# Shaping a nanobody against a STAS domain

A lone arginine stands among the acidic side chains at this site on a STAS domain-containing protein from Streptomycetaceae. Beside it, two helices expose a hydrophobic patch. We follow a nanobody at this surface, comparing each step with the working design, the best version so far. Every structure and outcome here is a computer prediction rather than an experimental measurement.

Target: MAMVYADGVLRVERVGPPSVVRLAGEVDADNCVHVRSALDAQRTGYAGDVCVDAAFLEFIDVAGVRTLVETAGRMPSGLSVVVRSASVELCDLVSLAGWDGAPGLVLEKAVQR

Starting nanobody: DVQLVESGGGLVQAGGSLRLSCAASGFPISDDLMYWGRQAPGKGREWVSGINPDSDIIAYASSVKGRFTISRDNAKNTLYLQMNNLKPEDTALYYCARFSDGPDSDLEYWGQGTQVTVSS

Here is the predicted structure of the unmutated complex.
């Protein structure tokens, strides 16, 4: 596990193997550049899908969702940004912004038991 | 000048109702994604409800679904949040926001907020 970025509201970590970008806390327009940087490093540094663990993501605004969508659009054909444990709120923001069909974005909803 | 000004907050007993307004100036809300968020003292931000530009996609946080109703009046350039059956856990600063996606417009703007306090 390697800390990529941290401030008072957001932590971005690489965990693995296989390498996964974990987001904890809050993502917004002020800090989403650090999410973009971590995802871009993963995208260019590793073969395969870019995997995001959102289990500890407590808040995301539209700028944060846009960051995920734009990174997914830069994925090579046949590869995706896969967001694991996506909250209902994250999925709702994707729908509200009209990004349900965004190329290369896969949302895996949090499992409720 | 772009501004979002929330109003309609106040002190209300549990089970009561309030209607929040968000008056926009400096831009028309008709083309924007509009939404409400809230933040209780000492807690993180919480998304509450959103409405797309065409008003045909509306979403609510699970904690408010069935109790809150978002709407907009484009002629008055105003976003609304009708809050019914209020609970103490709804106590928060409520703020509205706009998002305009486009190559020449890349603004997510937040209002200052209006305080809602629900007593038991």
């Amino acid at each position: 596990m390697a800390m990529v970025y941290a401030d008072g509201v957001l932590r971005v970590e690489r965990v693995g193997p296989p390498s996964v970008v974990r987001l904890a806390g809050e993502v917004d327009a002020d800090n989403c550049v650090h999410v973009r940087s971590a995802l871009d490093a993963q995208r260019t540094g590793y073969a395969g899908d870019v995997c995001v663990d959102a289990a500890f993501l407590e808040f995301i605004d539209v700028a944060g969702v846009r960051t995920l969508v734009e990174t997914a659009g830069r994925m090579p054909s046949g590869l995706s940004v896969v967001v694991r444990s996506a909250s209902v709120e994250l999925c709702d923001l994707v729908s509200l912004a009209g990004w349900d069909g965004a190329p290369g974005l896969v949302l895996e909803k949090a499992v409720q038991r | 000048d772009v501004q979002l000004v929330e109003s309609g907050g106040g002190l209300v007993q549990a089970g009561g109702s309030l209607r929040l307004s968000c008056a926009a100036s400096g831009f028309p809300i008709s083309d924007d994604l509009m939404y409400w968020g809230r933040q209780a003292p000492g807690k993180g931000r919480e998304w509450v409800s959103g409405i797309n530009p065409d008003s045909d996609i509306i979403a609510y946080a699970s904690s408010v679904k069935g109790r809150f109703t978002i709407s907009r009046d484009n002629a008055k350039n105003t976003l609304y949040l009708q809050m019914n059956n209020l609970k103490p856990e709804d106590t928060a600063l409520y703020y509205c926001a706009r998002f305009s996606d486009g190559p020449d417009s890349d603004l997510e703007y937040w209002g200052q907020g209006t305080q809602v306090t629900v007593s038991s």

Numbering runs sequentially along each chain, not by an antibody scheme, and mutations are always in the binder. At the start, its CDR1 and CDR2 loops cover target V62, L96 and A97, while CDR3 reaches the arginine, target R66. In the binder's framework, R45 pairs with target E26 and D28, and W47 rests on target E89, L93 and L96.

## CDR3 beside the arginine

What do F99Y, D106P and E108D do in step 1? Binder F99 lies against target V62 and W99, and D106 forms a salt bridge with target R66. Binder E108 hydrogen-bonds to the backbone of target V62 and A63, close to the like-charged D61.

Result: Predicted affinity is about the same, and the starting design stays. Proline gives up the salt bridge, tyrosine adds contact with target R66, and D108 keeps the glutamate's contacts. These changes may offset one another.

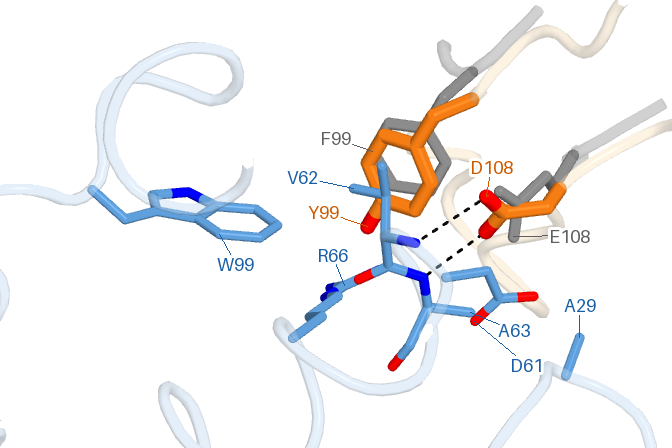
E108D and F99Y near target D61, V62, R66 and W99, with old side chains gray, new ones orange and target residues blue. Only one of the repeated predictions is pictured each time, with dashes for its possible hydrogen bonds; the text goes by what most predictions agree on, which may be fewer bonds.

## The hydrophobic patch and its rim

How do G50V and I58V fare in step 2? Both original CDR2 residues only graze target L96.

Result: A large predicted loss, so neither is kept. The binder can no longer be placed reliably on the target. Glycine has no side chain, and its position may lack room for valine.

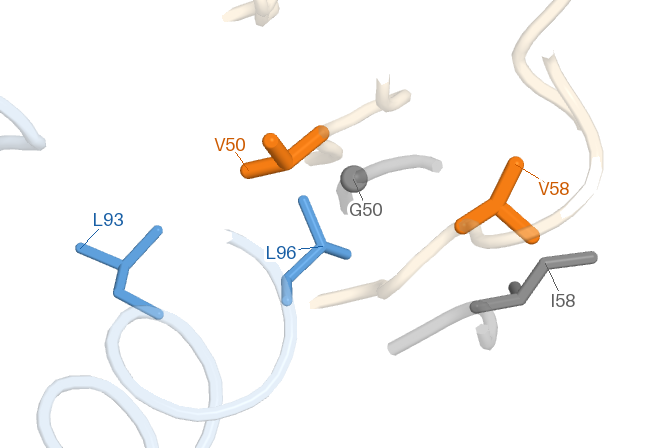
G50V and I58V beside target L93 and L96.

What follows from L33F, G50W and A59L in step 3? Binder L33 sits against target V62, L96 and A97. Binder G50 brushes target L96, while A59 meets target D92 and L96.

Result: The trio is expected to reduce affinity sharply and is dropped. No dependable binding geometry emerges. All three residues grow, so crowding is a plausible cause.

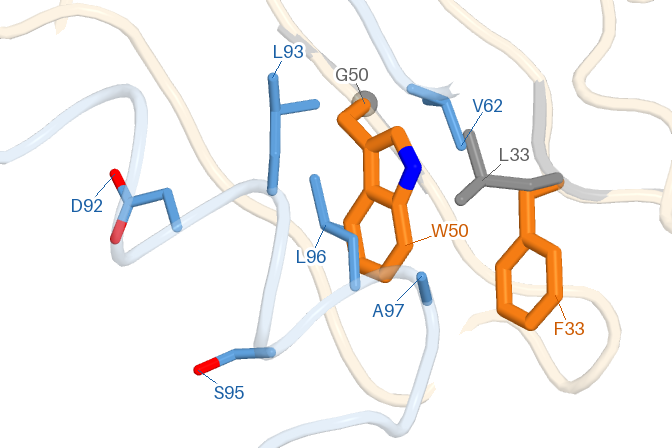
L33F and G50W, laid onto the earlier pose, near target V62, L93, L96 and A97.

What about I57K and S105T in step 4? In CDR2, I57 leans on target L96, while S105 in CDR3 has no lasting contact.

Result: A predicted gain, and both mutations enter the working design. K57 hydrogen-bonds to the backbone of target S95 and forms a salt bridge with target D100. T105 only skims target A29, and binder D106 loses its bridge to target R66. Lysine's reach to the patch's polar rim probably helps, though it is not tested alone.

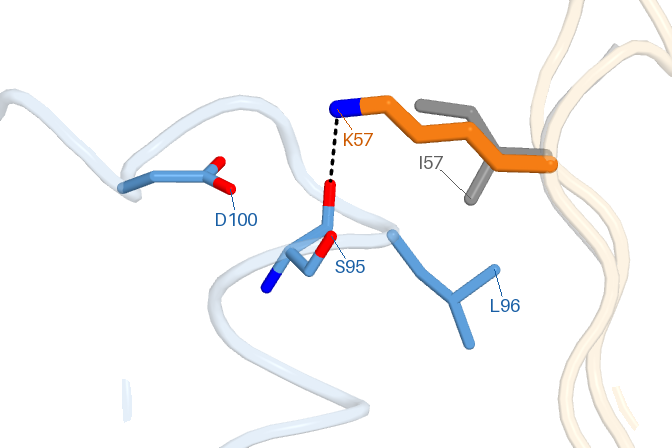
I57K with target S95, L96 and D100.

Where do G50W, F99Y and G102W lead in step 5? Binder G50 grazes target L96, F99 contacts target V62 and W99, and the backbone of G102 hydrogen-bonds to target R66.

Result: Predicted affinity falls steeply, and the working design stands. There is no trustworthy complex to inspect, but either tryptophan could be too bulky for a glycine's place.

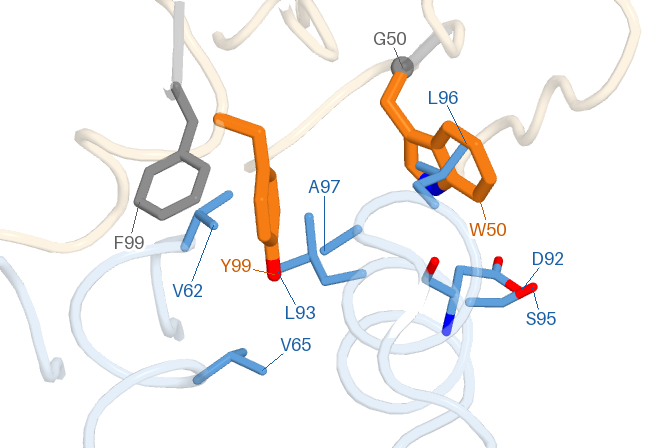
F99Y and G50W, laid onto the earlier pose, near target V62, L93 and L96.

How do L33Q, D101T and G102I play out in step 6? Binder L33 covers the hydrophobic patch, while D101 and G102 engage target R66 through a salt bridge and a backbone hydrogen bond, respectively.

Result: The set is discarded after a large predicted loss, with the binder's placement uncertain. Burying a polar glutamine could be costly, as could disturbing CDR3.

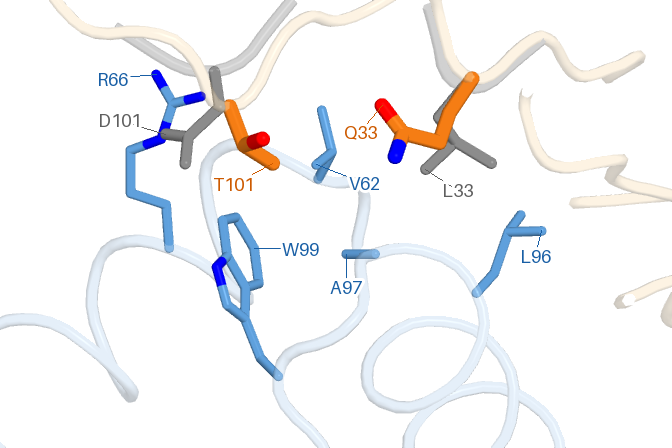
L33Q and D101T with target V62, R66, L96 and A97.

What happens with K57M and G102Y in step 7? Binder K57 links to target S95 and D100, and G102 to target R66.

Result: The pair is expected to reduce affinity and is not kept. Methionine touches target S95 but makes neither of lysine's polar interactions, and Y102 finds no steady partner. Binder D106 regains its bridge to target R66, apparently too little to compensate.

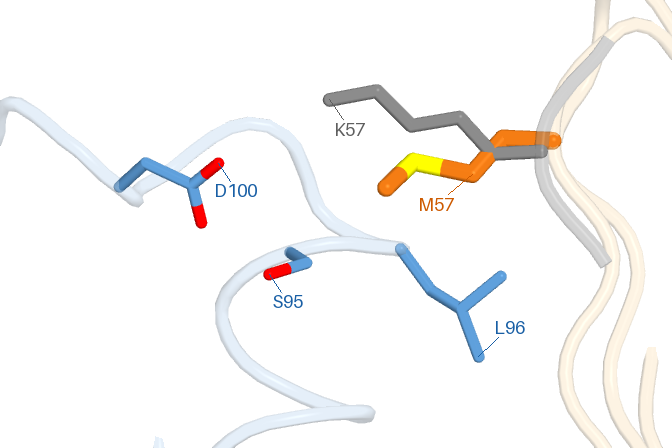
K57M beside target S95, L96 and D100.

What do L33F, N52W and K57V bring in step 8? Binder L33 and N52 both rest on target L96, with K57 bonded at the rim.

Result: Predicted affinity drops heavily, so all three are set aside. Without a reliable complex, we can only suspect crowding by the new rings, the loss of lysine's bonds, or both.

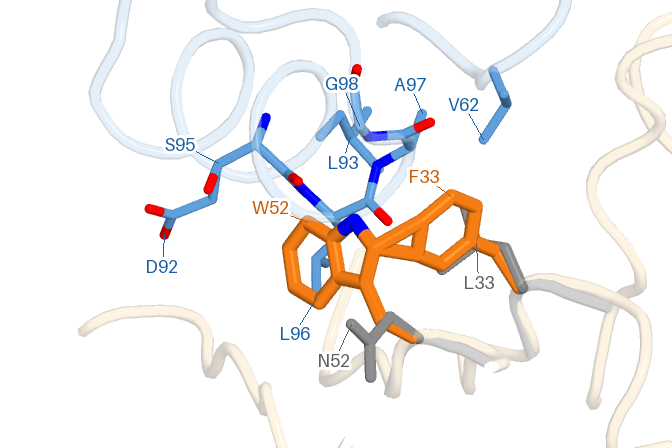
L33F and N52W, laid onto the earlier pose, near target V62, L96, A97 and G98.

How do G50L and I51V compare in step 9? These CDR2 neighbors each touch target L96 lightly.

Result: A large predicted loss leaves the working design unchanged. The binder finds no convincing position. Isoleucine to valine is a modest trim, so suspicion falls mainly on replacing the glycine.

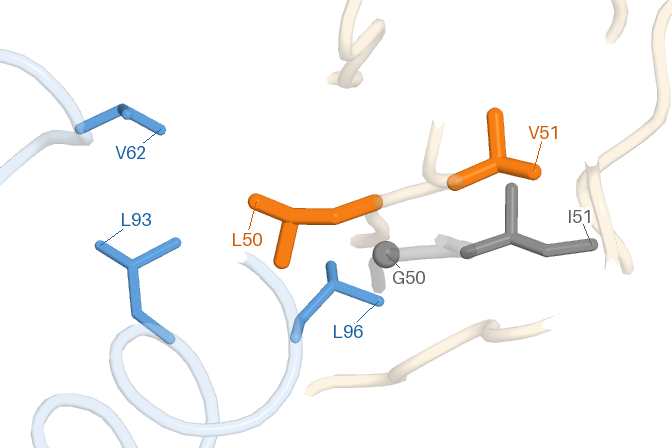
G50L and I51V with target V62, L93 and L96.

## Between the patch and the arginine

What is the effect of Y35N and D101Y in step 10? In CDR1, Y35 presses on target V62, and in CDR3, D101 pairs with target R66.

Result: Together they are expected to enhance affinity, and both are carried forward. N35 only brushes target V62 and L93. Y101 lies against target A97 and W99 and hydrogen-bonds to the A97 backbone. Tyrosine's ring and hydroxyl may suit this surface better than a charge does, though N35 could also contribute.

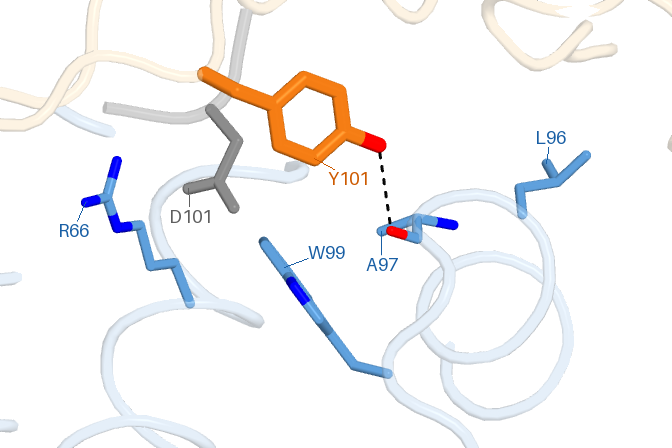
D101Y among target R66, L96, A97 and W99.

What comes of G50L and K57D in step 11? Binder G50 still skims target L96. K57 retains its hydrogen bond to target S95, though no longer its salt bridge.

Result: The pair is rejected, with far lower predicted affinity and no dependable pose. Leucine may crowd position 50, while aspartate is shorter than lysine and could be repelled by target D100.

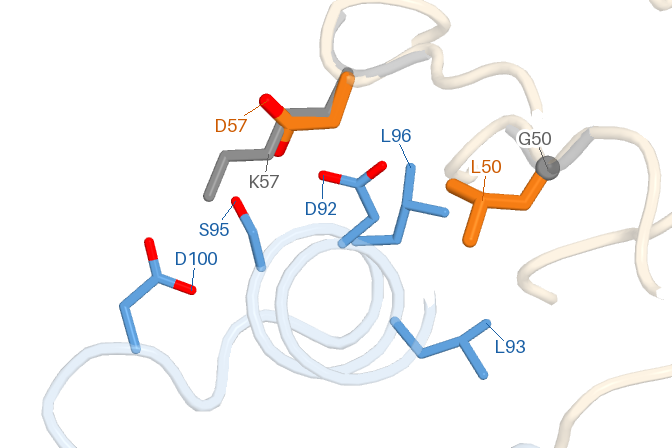
K57D and G50L, laid onto the earlier pose, near target S95, L96 and D100.

How do N35Y, Y101D and D106P fare in step 12? Binder N35 grazes target V62 and L93, Y101 engages target A97 and W99, and D106 now rests on target A63.

Result: A predicted loss, so none is kept. Y35 and D101 recover their earlier contacts, P106 has no steady partner, and binder G102 loses its bond to target R66. This supports the value of the step 10 pair, although proline may share the blame.

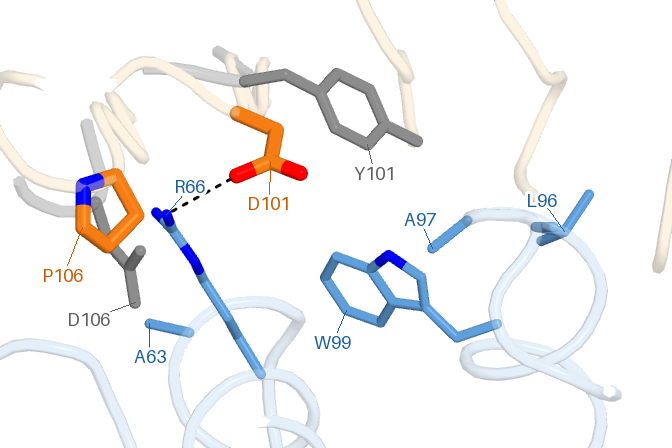
Y101D and D106P with target A63, R66, A97 and W99.

What do F99Y and P103G change in step 13? Binder F99 now contacts target V62, R66 and W99, and P103 just reaches target R66.

Result: Predicted affinity holds roughly steady, and the working design stays. Y99 keeps its packing and adds a hydrogen bond to target R66, while binder G102 loses its own and G103 makes no lasting contact. One bond may simply replace the other.

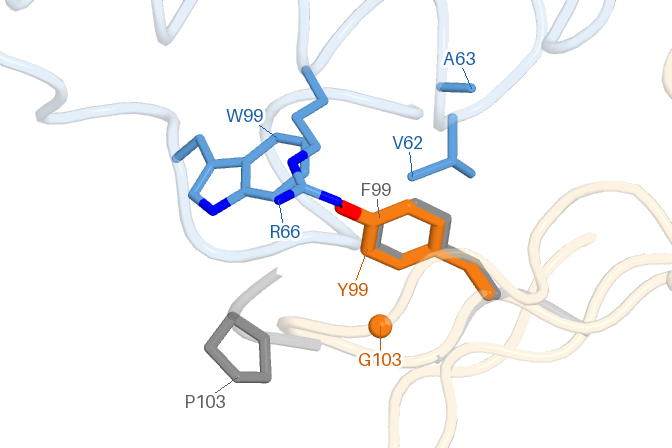
F99Y and P103G near target V62, R66 and W99.

Where do I51L, T105D and D106E take step 14? Binder I51 and T105 lightly touch target L96 and R66, respectively, and D106 sits on target A63.

Result: They are expected to reduce affinity greatly and are dropped. D105 forms a salt bridge with target R66 and E106 with target R36. L51 still grazes target L96, and binder N52 and K57 gain contacts. However, E106 approaches the like-charged target E70, binder Y101 leaves target W99, and G102 loses its bond to target R66. Those costs may matter, but the contacts do not readily explain so large a loss.

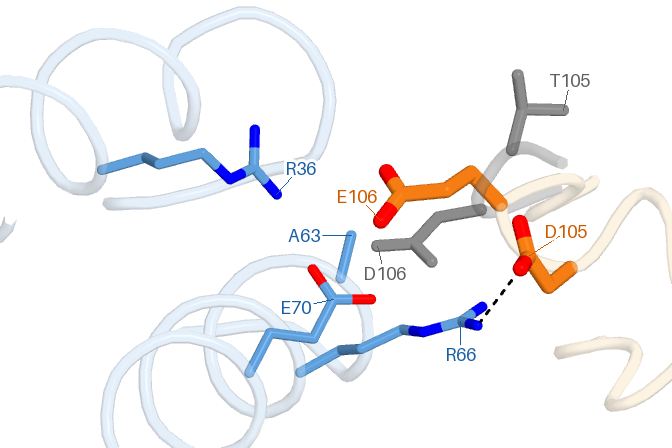
D106E and T105D among target R36, A63, R66 and E70.

## The flanks of the interface

What about D106Q and E108L in step 15? Binder D106 touches target A63, while E108 hydrogen-bonds to the backbone of target V62 and A63, beside D61.

Result: Predicted affinity declines, and both acids stay. Q106 merely brushes target A29, L108 has no steady contact, and binder W110 leaves target F59. Leucine removes a like-charge encounter, but its inability to make polar side-chain interactions probably costs more.

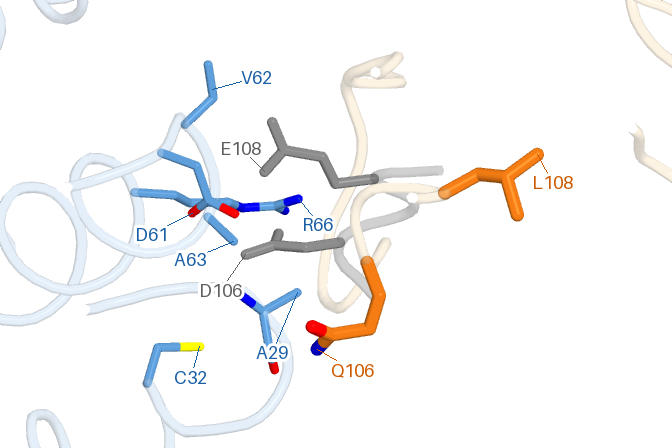
E108L and D106Q near target A29, D61, V62 and A63.

How do K57I and P103G affect step 16? Binder K57 bonds to the backbone of target S95, and P103 grazes target R66.

Result: A large predicted loss, with no reliable placement, and neither is kept. P103G is tolerated alongside F99Y in step 13, which points toward losing lysine as the likelier cause.

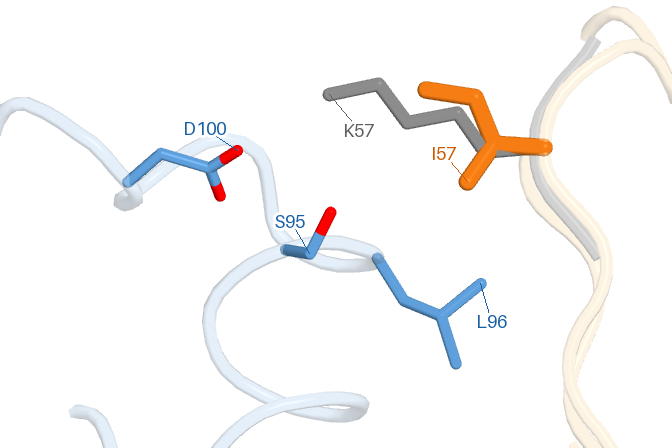
K57I, laid onto the earlier pose, beside target S95, L96 and D100.

What follows from F99Y, G102A and E108D in step 17? Binder F99 contacts target V62, R66 and W99. G102 bonds to target R66, and E108 to the backbone of target V62 and A63.

Result: The trio is expected to enhance affinity and joins the working design. Y99 now hydrogen-bonds to target D61 and lies against D61, V62 and A63. D108 trades its backbone bonds for a salt bridge with target R66. A102 has no steady contact, but the backbone of binder S100 picks up that arginine. Binder W110 shifts from target F59 to D28 and A29, while binder L33 and A59 lose contact with target V62 and D92, respectively.

Swapping an acidic neighbor for a basic partner plausibly helps position 108. Yet F99Y and E108D produce no such rearrangement in step 1, so the benefit seems to depend on the surrounding sequence.

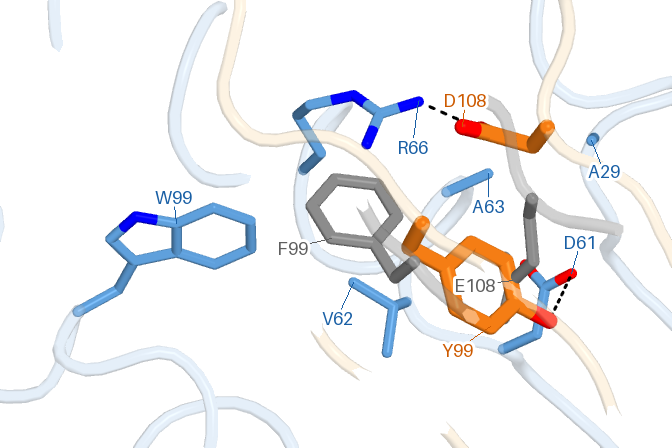
F99Y and E108D with target D61, V62, A63 and R66.

## The whole interface

The best design comes from step 17 and carries Y35N, I57K, F99Y, D101Y, G102A, S105T and E108D. It shows a large predicted gain over the start, with a confidently modelled interface.

Final nanobody: DVQLVESGGGLVQAGGSLRLSCAASGFPISDDLMNWGRQAPGKGREWVSGINPDSDKIAYASSVKGRFTISRDNAKNTLYLQMNNLKPEDTALYYCARYSYAPDTDLDYWGQGTQVTVSS

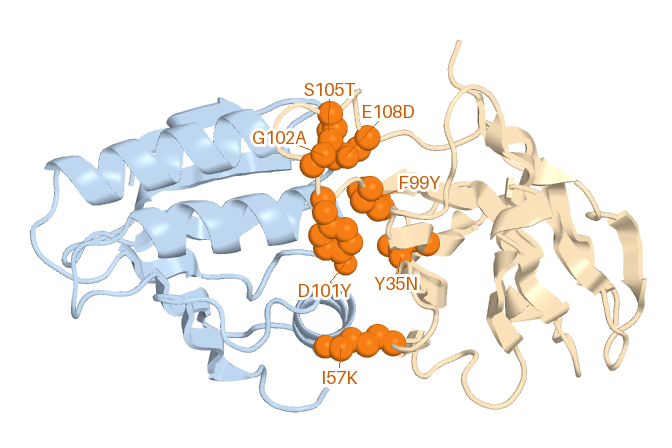
The final complex, with the target pale blue, the binder pale orange and side chains that differ from the start as orange spheres.

The predictions favor a hydrophobic center with well-placed polar partners around it. Binder L33 covers target L96 and A97, and W47 covers target L93. At the acidic edge, binder R45 pairs with target E26 and D28, and W110 rests on target D28, A29 and D30. These three framework residues are never mutated, so their value is inferred from contacts.

At binder position 57, the predictions prefer lysine, long enough to donate a hydrogen bond to the backbone of target S95. In CDR3, they favor tyrosines that both pack and hydrogen-bond: position 99 by target D61 and V62, and position 101 by target A97 and W99. In that setting, a short acid at binder 108 and the backbone of binder S100 hold target R66.

They disfavor designs that enlarge binder G50, put phenylalanine or glutamine at 33, replace K57, add a bulky residue at 102 or place leucine at 108. Each warning comes from mutations made in combination. Extra salt bridges are no guarantee of a predicted gain either, so judge each new contact alongside the ones it displaces.